User: What does it take to grip an exposed strand edge, where backbone groups need hydrogen-bond partners and greasy side chains lie beside charged ones? The target is a predicted thioesterase from Fulvimarina.

Target: MADLPQREDYPHITEDKLRFADMDRQGHVNNVAFMQFLEQARCEVVYDPDDPLAPEGCAFVVAHIAIDFLDEMIWPGTVETATRVQSVGRSSIKIEQALFQNGKPCAKAFSVVVLTNETNRRSTPLPDEAVARMRALEMSR

Starting minibinder: GVEIEVNEDIRVRISREGGRARAEFVPRNSELSIILYGKESLISEVIEDFLRALFGLPVELEDIRLN

Backbone model:
């Protein structure tokens, strides 16, 4: 219980509708779909097209993904993806996420995204505004 | 732990961590690190799903026994 993610510990919640195409032949949501829901929510945090976090000419690249599959998800229904920032580095953001269905934790995830210059493909320091925006998501309160 | 060489471009390292299986994908020409955790009885299925979807490799793995 203490090791399971708690929805209230996350400031950002994304709700997605499960699609029939997400099911495997056994009637459960495909394991790869878990990563796709996590990605959608992560993009909401780091790829806001109306107020971009990345400077022009730069993009975030995913360097690391870890997913712990805790329980299955069942179609039909919805999934809630909870997202918080674990820490902000010089050029990277460490992100914690969890998937919930009807209050049941179904996955816990950790990822690292790196701000990267698109021309030379090298990491680039986060601008101060991006750091401030991401640190506001470090804690739910 | 066990290492499975799926083909010349990707290997999967499988070990036990805290009573759960840990699968680390080690592609030869990518900097992306992917690690998956789950029950030992189900980790082969998780690995197969990811190999098929992300690497285009429709392989079947037998049950994996960890020391």
């Amino acid at each position: 219980m203490a090791d399971l993610p708690q929805r209230e510990d996350y400031p950002h919640i994304t709700e997605d509708k499960l699609r029939f195409a997400d099911m495997d032949r056994q009637g459960h949501v495909n394991n790869v779909a878990f990563m796709q829901f996590l990605e959608q929510a992560r993009c909401e945090v780091v790829y806001d097209p109306d107020d971009p976090l990345a400077p022009e000419g730069c993009a975030f690249v995913v360097a690391h993904i870890a997913i712990d599959f805790l329980d299955e998800m069942i179609w039909p229904g919805t999934v809630e993806t909870a997202t918080r920032v674990q820490s902000v580095g010089r050029s990277s953001i460490k992100i914690e996420q969890a998937l919930f269905q009807n209050g049941k934790p179904c996955a816990k995830a950790f990822s690292v995204v790196v701000l990267t210059n698109e021309t030379n493909r090298r990491s680039t320091p986060l601008p101060d505004e991006a750091v401030a925006r991401m640190r506001a998501l470090e804690m739910s309160r | 732990g066990v290492e499975i060489e799926v083909n010349e471009d990707i290997r999967v390292r499988i070990s036990r961590e805290g009573g759960r299986a840990r699968a680390e994908f080690v592609p030869r020409n990518s900097e992306l690190s992917i690690i998956l955790y789950g029950k030992e009885s189900l980790i082969s299925e998780v690995i197969e799903d990811f190999l098929r979807a992300l690497f285009g490799l429709p392989v079947e793995l037998e049950d994996i026994r960890l020391n």

Advisor: The starting binder pairs its fourth strand with the target's strand from Ala63 to Phe69, and lays its helix against target Asn31, Val32 and Met35. All structures and binding effects here are computed, with no experiment behind them.

User: What does Arg20→Pro/Leu32→Ile/Ile34→Leu/Phe50→Met do to the binder? Arg20 bonds to target Asp68 and the Phe69 backbone. Leu32 rests on target Val62 and Ala63, Ile34 grazes Ile65, and Phe50 covers Asn31, Val32, Met35 and Phe69.

Advisor: This mutant ranks far worse, with no reliable placement on the target. Losing a salt bridge and a central aromatic ring could each matter, but their effects cannot be separated.

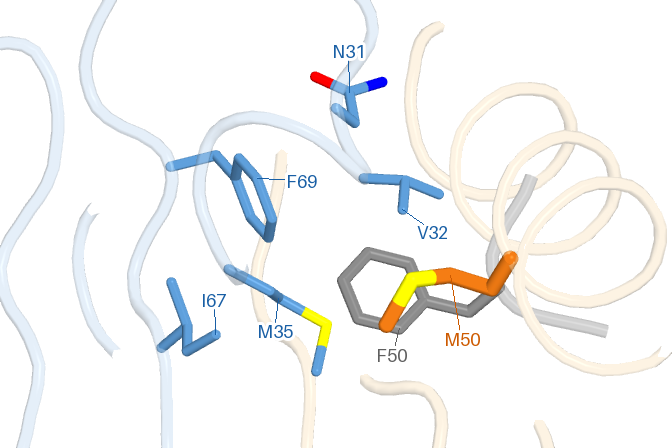
Phe50→Met is shown beside target Asn31, Val32, Met35, Ile67 and Phe69, with the old side chain gray, the new one orange and target residues blue. These views use one predicted model apiece and draw its polar contacts as dashes; some don't hold up in repeat predictions, and the text doesn't count them.

User: What about Leu42→Lys, at a loop residue with no lasting target contact?

Advisor: The predicted effect is positive, making this the current lead. Lys42 forms a salt bridge with target Glu72. Its long, positively charged side chain probably gains an interaction that leucine cannot offer.

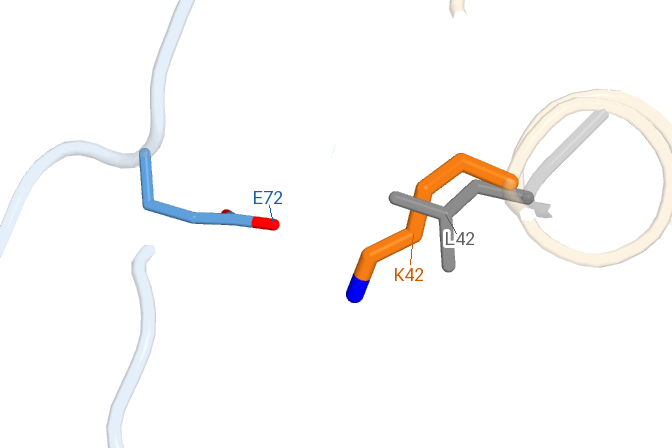
Leu42→Lys is shown with target Glu72.

User: And Leu32→Val/Ile35→Val/Gly38→Ala/Ala53→Gly? Leu32 touches target Val62 and Ala63, while Ile35 leans on His64 and pairs with the Ile65 and Ile67 backbone. Gly38 skims target Asp68 and Phe69, and Ala53 meets Val32.

Advisor: It ranks better, and all four substitutions join Lys42 in the current lead. Binder Val32 retains target Val62, and Val35 keeps its backbone bonds but leaves His64. Ala38 and Gly53 make only faint contact, while binder Asp49 gains a hydrogen bond to the target's Asn31 backbone. Smaller side chains may let the binder settle more comfortably, though no single change can be credited.

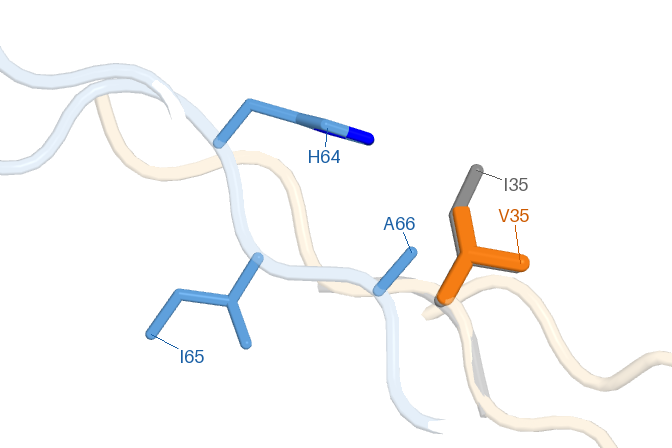
Ile35→Val is shown with target His64, Ile65 and Ala66.

User: How does Ile10→Val/Ala23→Leu/Pro27→Ile/Val35→Ile fare? Only Val35 has steady contacts, through that backbone pairing.

Advisor: It is a much poorer predicted binder. Ile35 reaches target His64 again, and binder Val46 loses target Phe69. The other three still make no steady contact, so part of the cost may lie within the binder's fold.

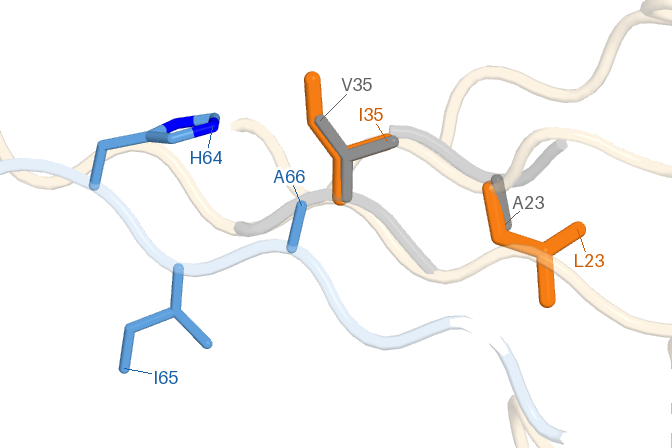
Val35→Ile and Ala23→Leu are shown with target His64, Ile65 and Ala66.

User: What if that backbone-paired position changes alone, with Val35→Tyr?

Advisor: The mutant ranks worse. Tyr35 keeps the pairing and presses against target His64 and Ala66, but binder Ser33 loses its hydrogen bonds to His64. The ring probably crowds this polar contact.

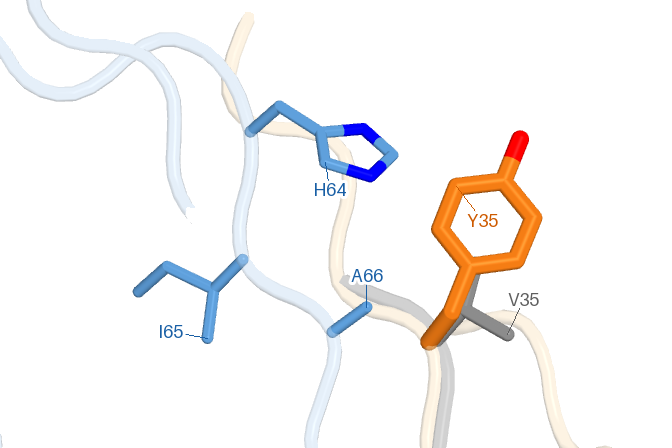
Val35→Tyr is shown with target His64, Ile65 and Ala66.

User: Consider Ser33→Pro/Tyr37→Ile/Ala38→Glu/Lys42→Phe. Ser33 bonds to target Ala63, His64 and Ile65, and Tyr37 pairs with Ile67 and Phe69 while resting on Asp68. Ala38 brushes target Asp68 and Phe69, and Lys42 bridges to Glu72.

Advisor: The predicted effect is strongly negative. Pro33, which has no backbone NH, keeps only a bond to target His64. Ile37 merely rests on target Phe69, and Glu38 takes over the pairing, putting its negative charge beside Asp68. Phe42 loses the salt bridge. Disrupted strand pairing and unfavorable charges probably both contribute.

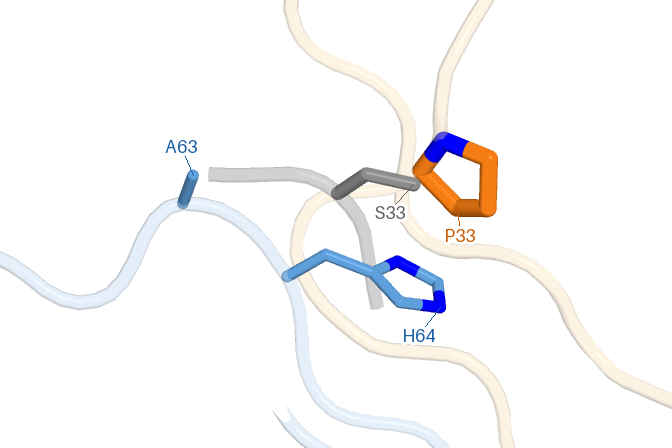
Ser33→Pro is shown with target Ala63 and His64.

User: What comes of Glu8→Lys/Gly18→Asn/Glu31→His/Leu54→Ile? Glu8 has no steady partner, Gly18 and Glu31 graze target Met1 and Ala63 respectively, and Leu54 lies against Met35.

Advisor: The ranking hardly moves, so the current lead stays. Ile54 touches target Val32 as well as Met35, His31 skims Val62 and Ala63, and Lys8 and Asn18 hold nothing. These look like peripheral or conservative changes.

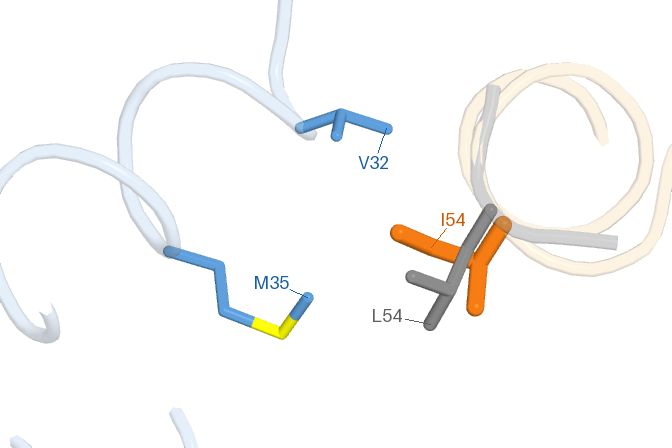
Leu54→Ile is shown with target Val32 and Met35.

User: And Arg20→Pro/Val32→Asn/Leu36→Met/Asp49→Thr? Arg20 holds target Asp68 and Phe69, Val32 touches Val62, Leu36 sits against Ile67 and Phe69, and Asp49 hydrogen-bonds to Asn31.

Advisor: This ranks far worse, and the predictions settle on no dependable complex. Proline may disturb the binder's third strand, and asparagine is a poor match for a greasy neighbor, but neither is tested alone.

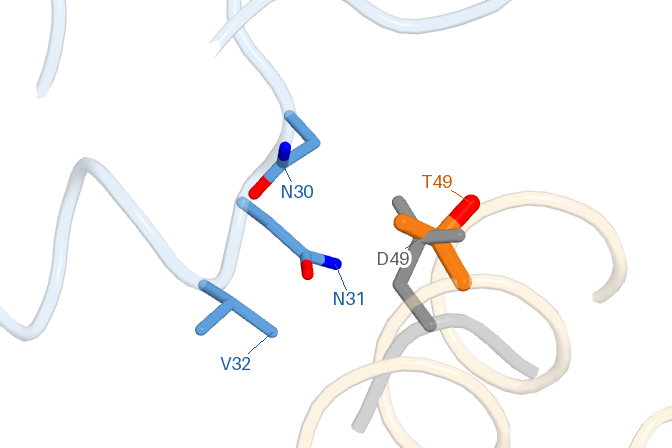
Asp49→Thr is shown with target Asn30, Asn31 and Val32.

User: Does Ile64→Val matter? This binder loop residue has no stable target contact.

Advisor: The predicted effect is neutral. Val64 also stays clear of the target, and one less carbon seems of little consequence here.

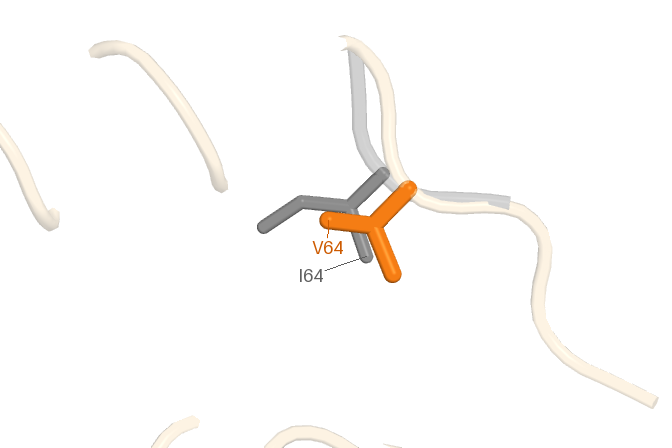
Ile64→Val is shown, with no target residue near enough to draw.

User: What about Gly19→Trp/Glu31→Tyr/Ser33→Thr/Asp49→Leu? Gly19 has no steady contact, Glu31 brushes target Ala63, Ser33 bonds to Ala63, His64 and Ile65, and Asp49 bonds to Asn31.

Advisor: It is a far poorer predicted binder, and its position on the target is uncertain. Leucine cannot reproduce aspartate's side-chain hydrogen bonds, which is one possible cause among several.

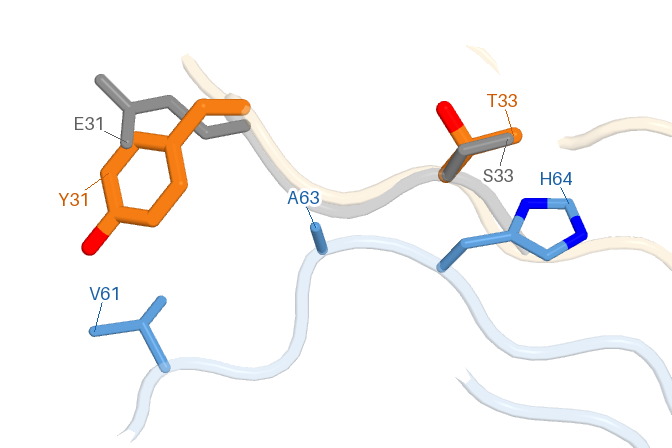
Ser33→Thr and Glu31→Tyr are shown with target Val61, Ala63 and His64.

User: How about Glu31→His by itself, given glutamate's faint contact with target Ala63?

Advisor: It ranks about level with the current lead. His31 grazes the same residue, suggesting that the negative charge contributes little here.

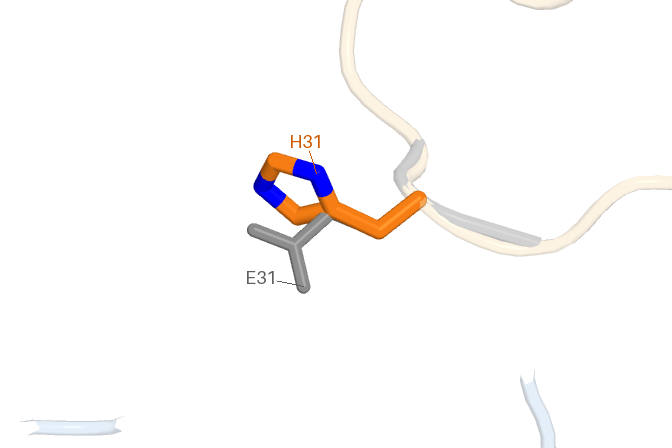
Glu31→His is shown, with no target residue within drawing range.

User: Take Arg20→Met/Val32→Phe/Val35→His/Val46→Leu. Arg20 holds target Asp68 and Phe69, Val32 meets Val62, Val35 pairs with Ile65 and Ile67, and Val46 touches Phe69.

Advisor: The predicted effect is large and negative. Phe32 spreads over target Val62, Ala63 and Ile65, His35 adds His64 and Ala66, and Leu46 adds Asn31. However, Met20 holds nothing, binder Ser33 loses part of its grip on target His64, and Asp49 loses its bond to the Asn31 backbone. Extra bulk apparently fails to repay the lost polar contacts.

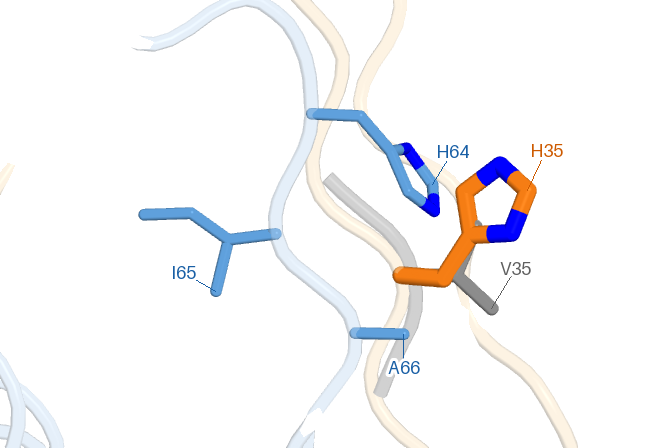
Val35→His is shown with target His64, Ile65 and Ala66.

User: What does Val46→Leu do alone, where valine rests on target Phe69?

Advisor: The ranking is essentially unchanged. Leu46 touches target Asn31 and Phe69, and binder Val35 gains Ala66. Meanwhile, binder Leu36 loses target Ile67, and Asp49 loses its bond to the Asn31 backbone. Gains and losses may cancel, and this substitution alone does not account for the previous mutant's drop.

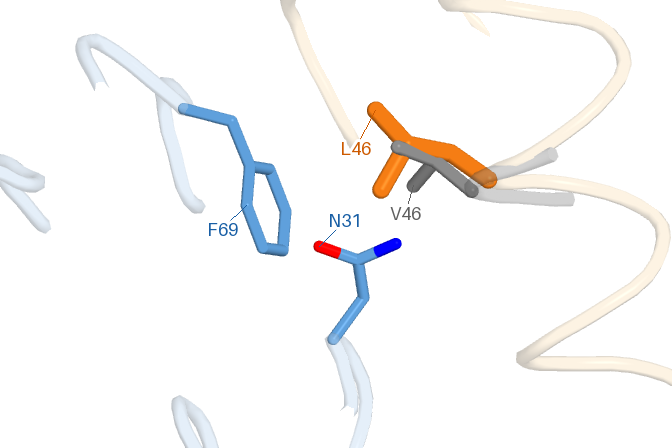
Val46→Leu is shown with target Asn31 and Phe69.

User: And Ala38→Ile, where alanine just reaches target Asp68 and Phe69?

Advisor: That ranks worse. Ile38 only skims target Phe69, although binder Val35, Val46 and Leu54 gain contacts with target His64, Asn31 and Val32 respectively. The contacts offer no clear explanation, but space here may be tight.

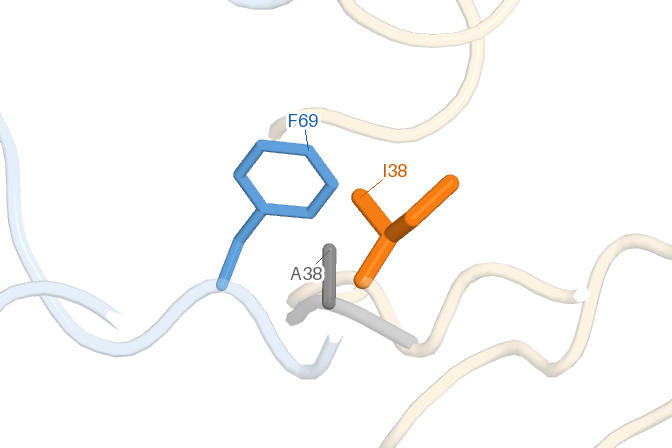
Ala38→Ile is shown with target Phe69.

User: What happens with Gly18→Asp/Glu31→Ile/Lys42→Gln/Asp49→Glu? Gly18 and Glu31 brush target Met1 and Ala63 respectively, Lys42 bridges to Glu72, and Asp49 bonds to Asn31.

Advisor: The predicted effect is negative. Asp18 and Gln42 have no steady partners, and Ile31 still grazes target Ala63. Glu49 keeps the hydrogen bonds and touches target Asn30, but approaches the negatively charged Asp24. That repulsion and the lost salt bridge are plausible causes.

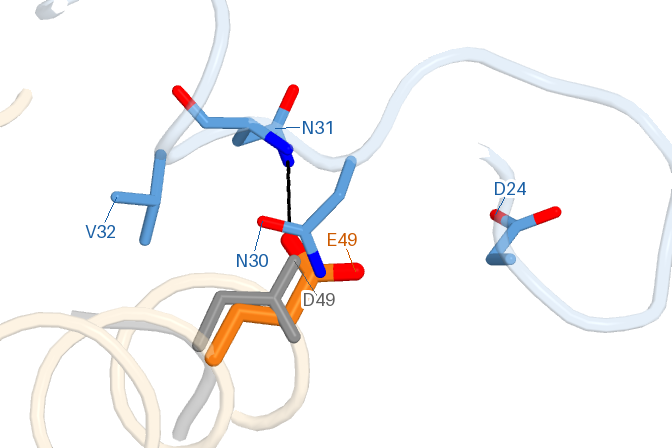
Asp49→Glu is shown with target Asp24, Asn30, Asn31 and Val32.

User: What about Leu36→Tyr? Leucine nestles against target Ile67 and Phe69.

Advisor: This mutant ranks far worse. Tyr36 keeps both contacts and adds target Met35, while binder Val35 gains Ala66 and Asp49 loses its bond to the Asn31 backbone. A large ring with a polar hydroxyl probably fits this hydrophobic space badly.

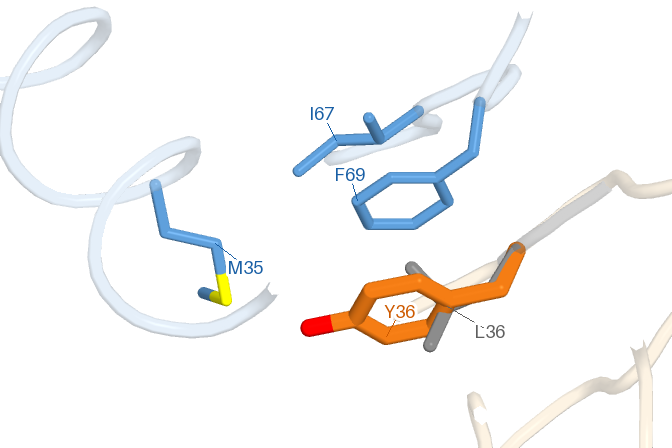
Leu36→Tyr is shown with target Met35, Ile67 and Phe69.

User: Which design comes out best overall?

Advisor: The one carrying Leu32→Val/Ile35→Val/Gly38→Ala/Leu42→Lys/Ala53→Gly. It ranks far better than the start, and its interface is predicted with confidence.

Final sequence: GVEIEVNEDIRVRISREGGRARAEFVPRNSEVSIVLYAKESKISEVIEDFLRGLFGLPVELEDIRLN

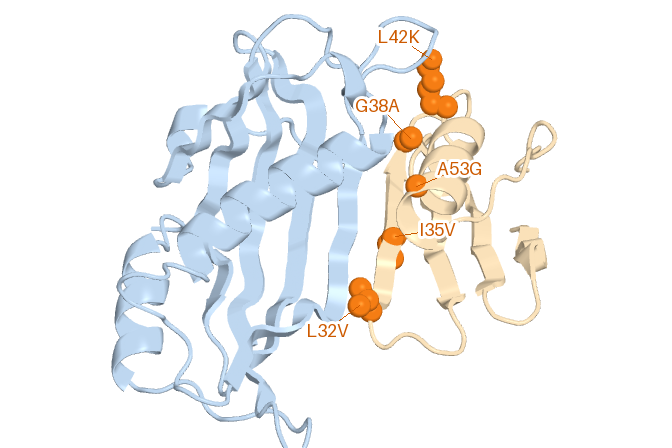
The final complex is shown with the target pale blue, the binder pale orange and side chains that differ from the start as orange spheres.

User: So what does this target want from a binder?

Advisor: The predictions favor a strand that pairs with the target backbone through binder Ser33, Val35 and Tyr37, with small side chains at 35 and 38. Beside it, binder Val32, Leu36, Val46, Phe50 and Leu54 cover the target's hydrophobic surface, and position 46 also accepts leucine.

Among polar contacts, the clearest support is for binder Lys42 opposite target Glu72. Binder Arg20 opposite target Asp68, Ser33 at His64 and Asp49 at Asn31 also look worth keeping, though each is replaced only alongside other changes.

The predictions disfavor tyrosine at binder 35 or 36 and isoleucine at 38. Less directly, they warn against proline in the contacting strands and new acidic groups near target Asp24 or Asp68. Added contact alone is a poor guide, since several bulkier side chains touch more of the target yet rank worse.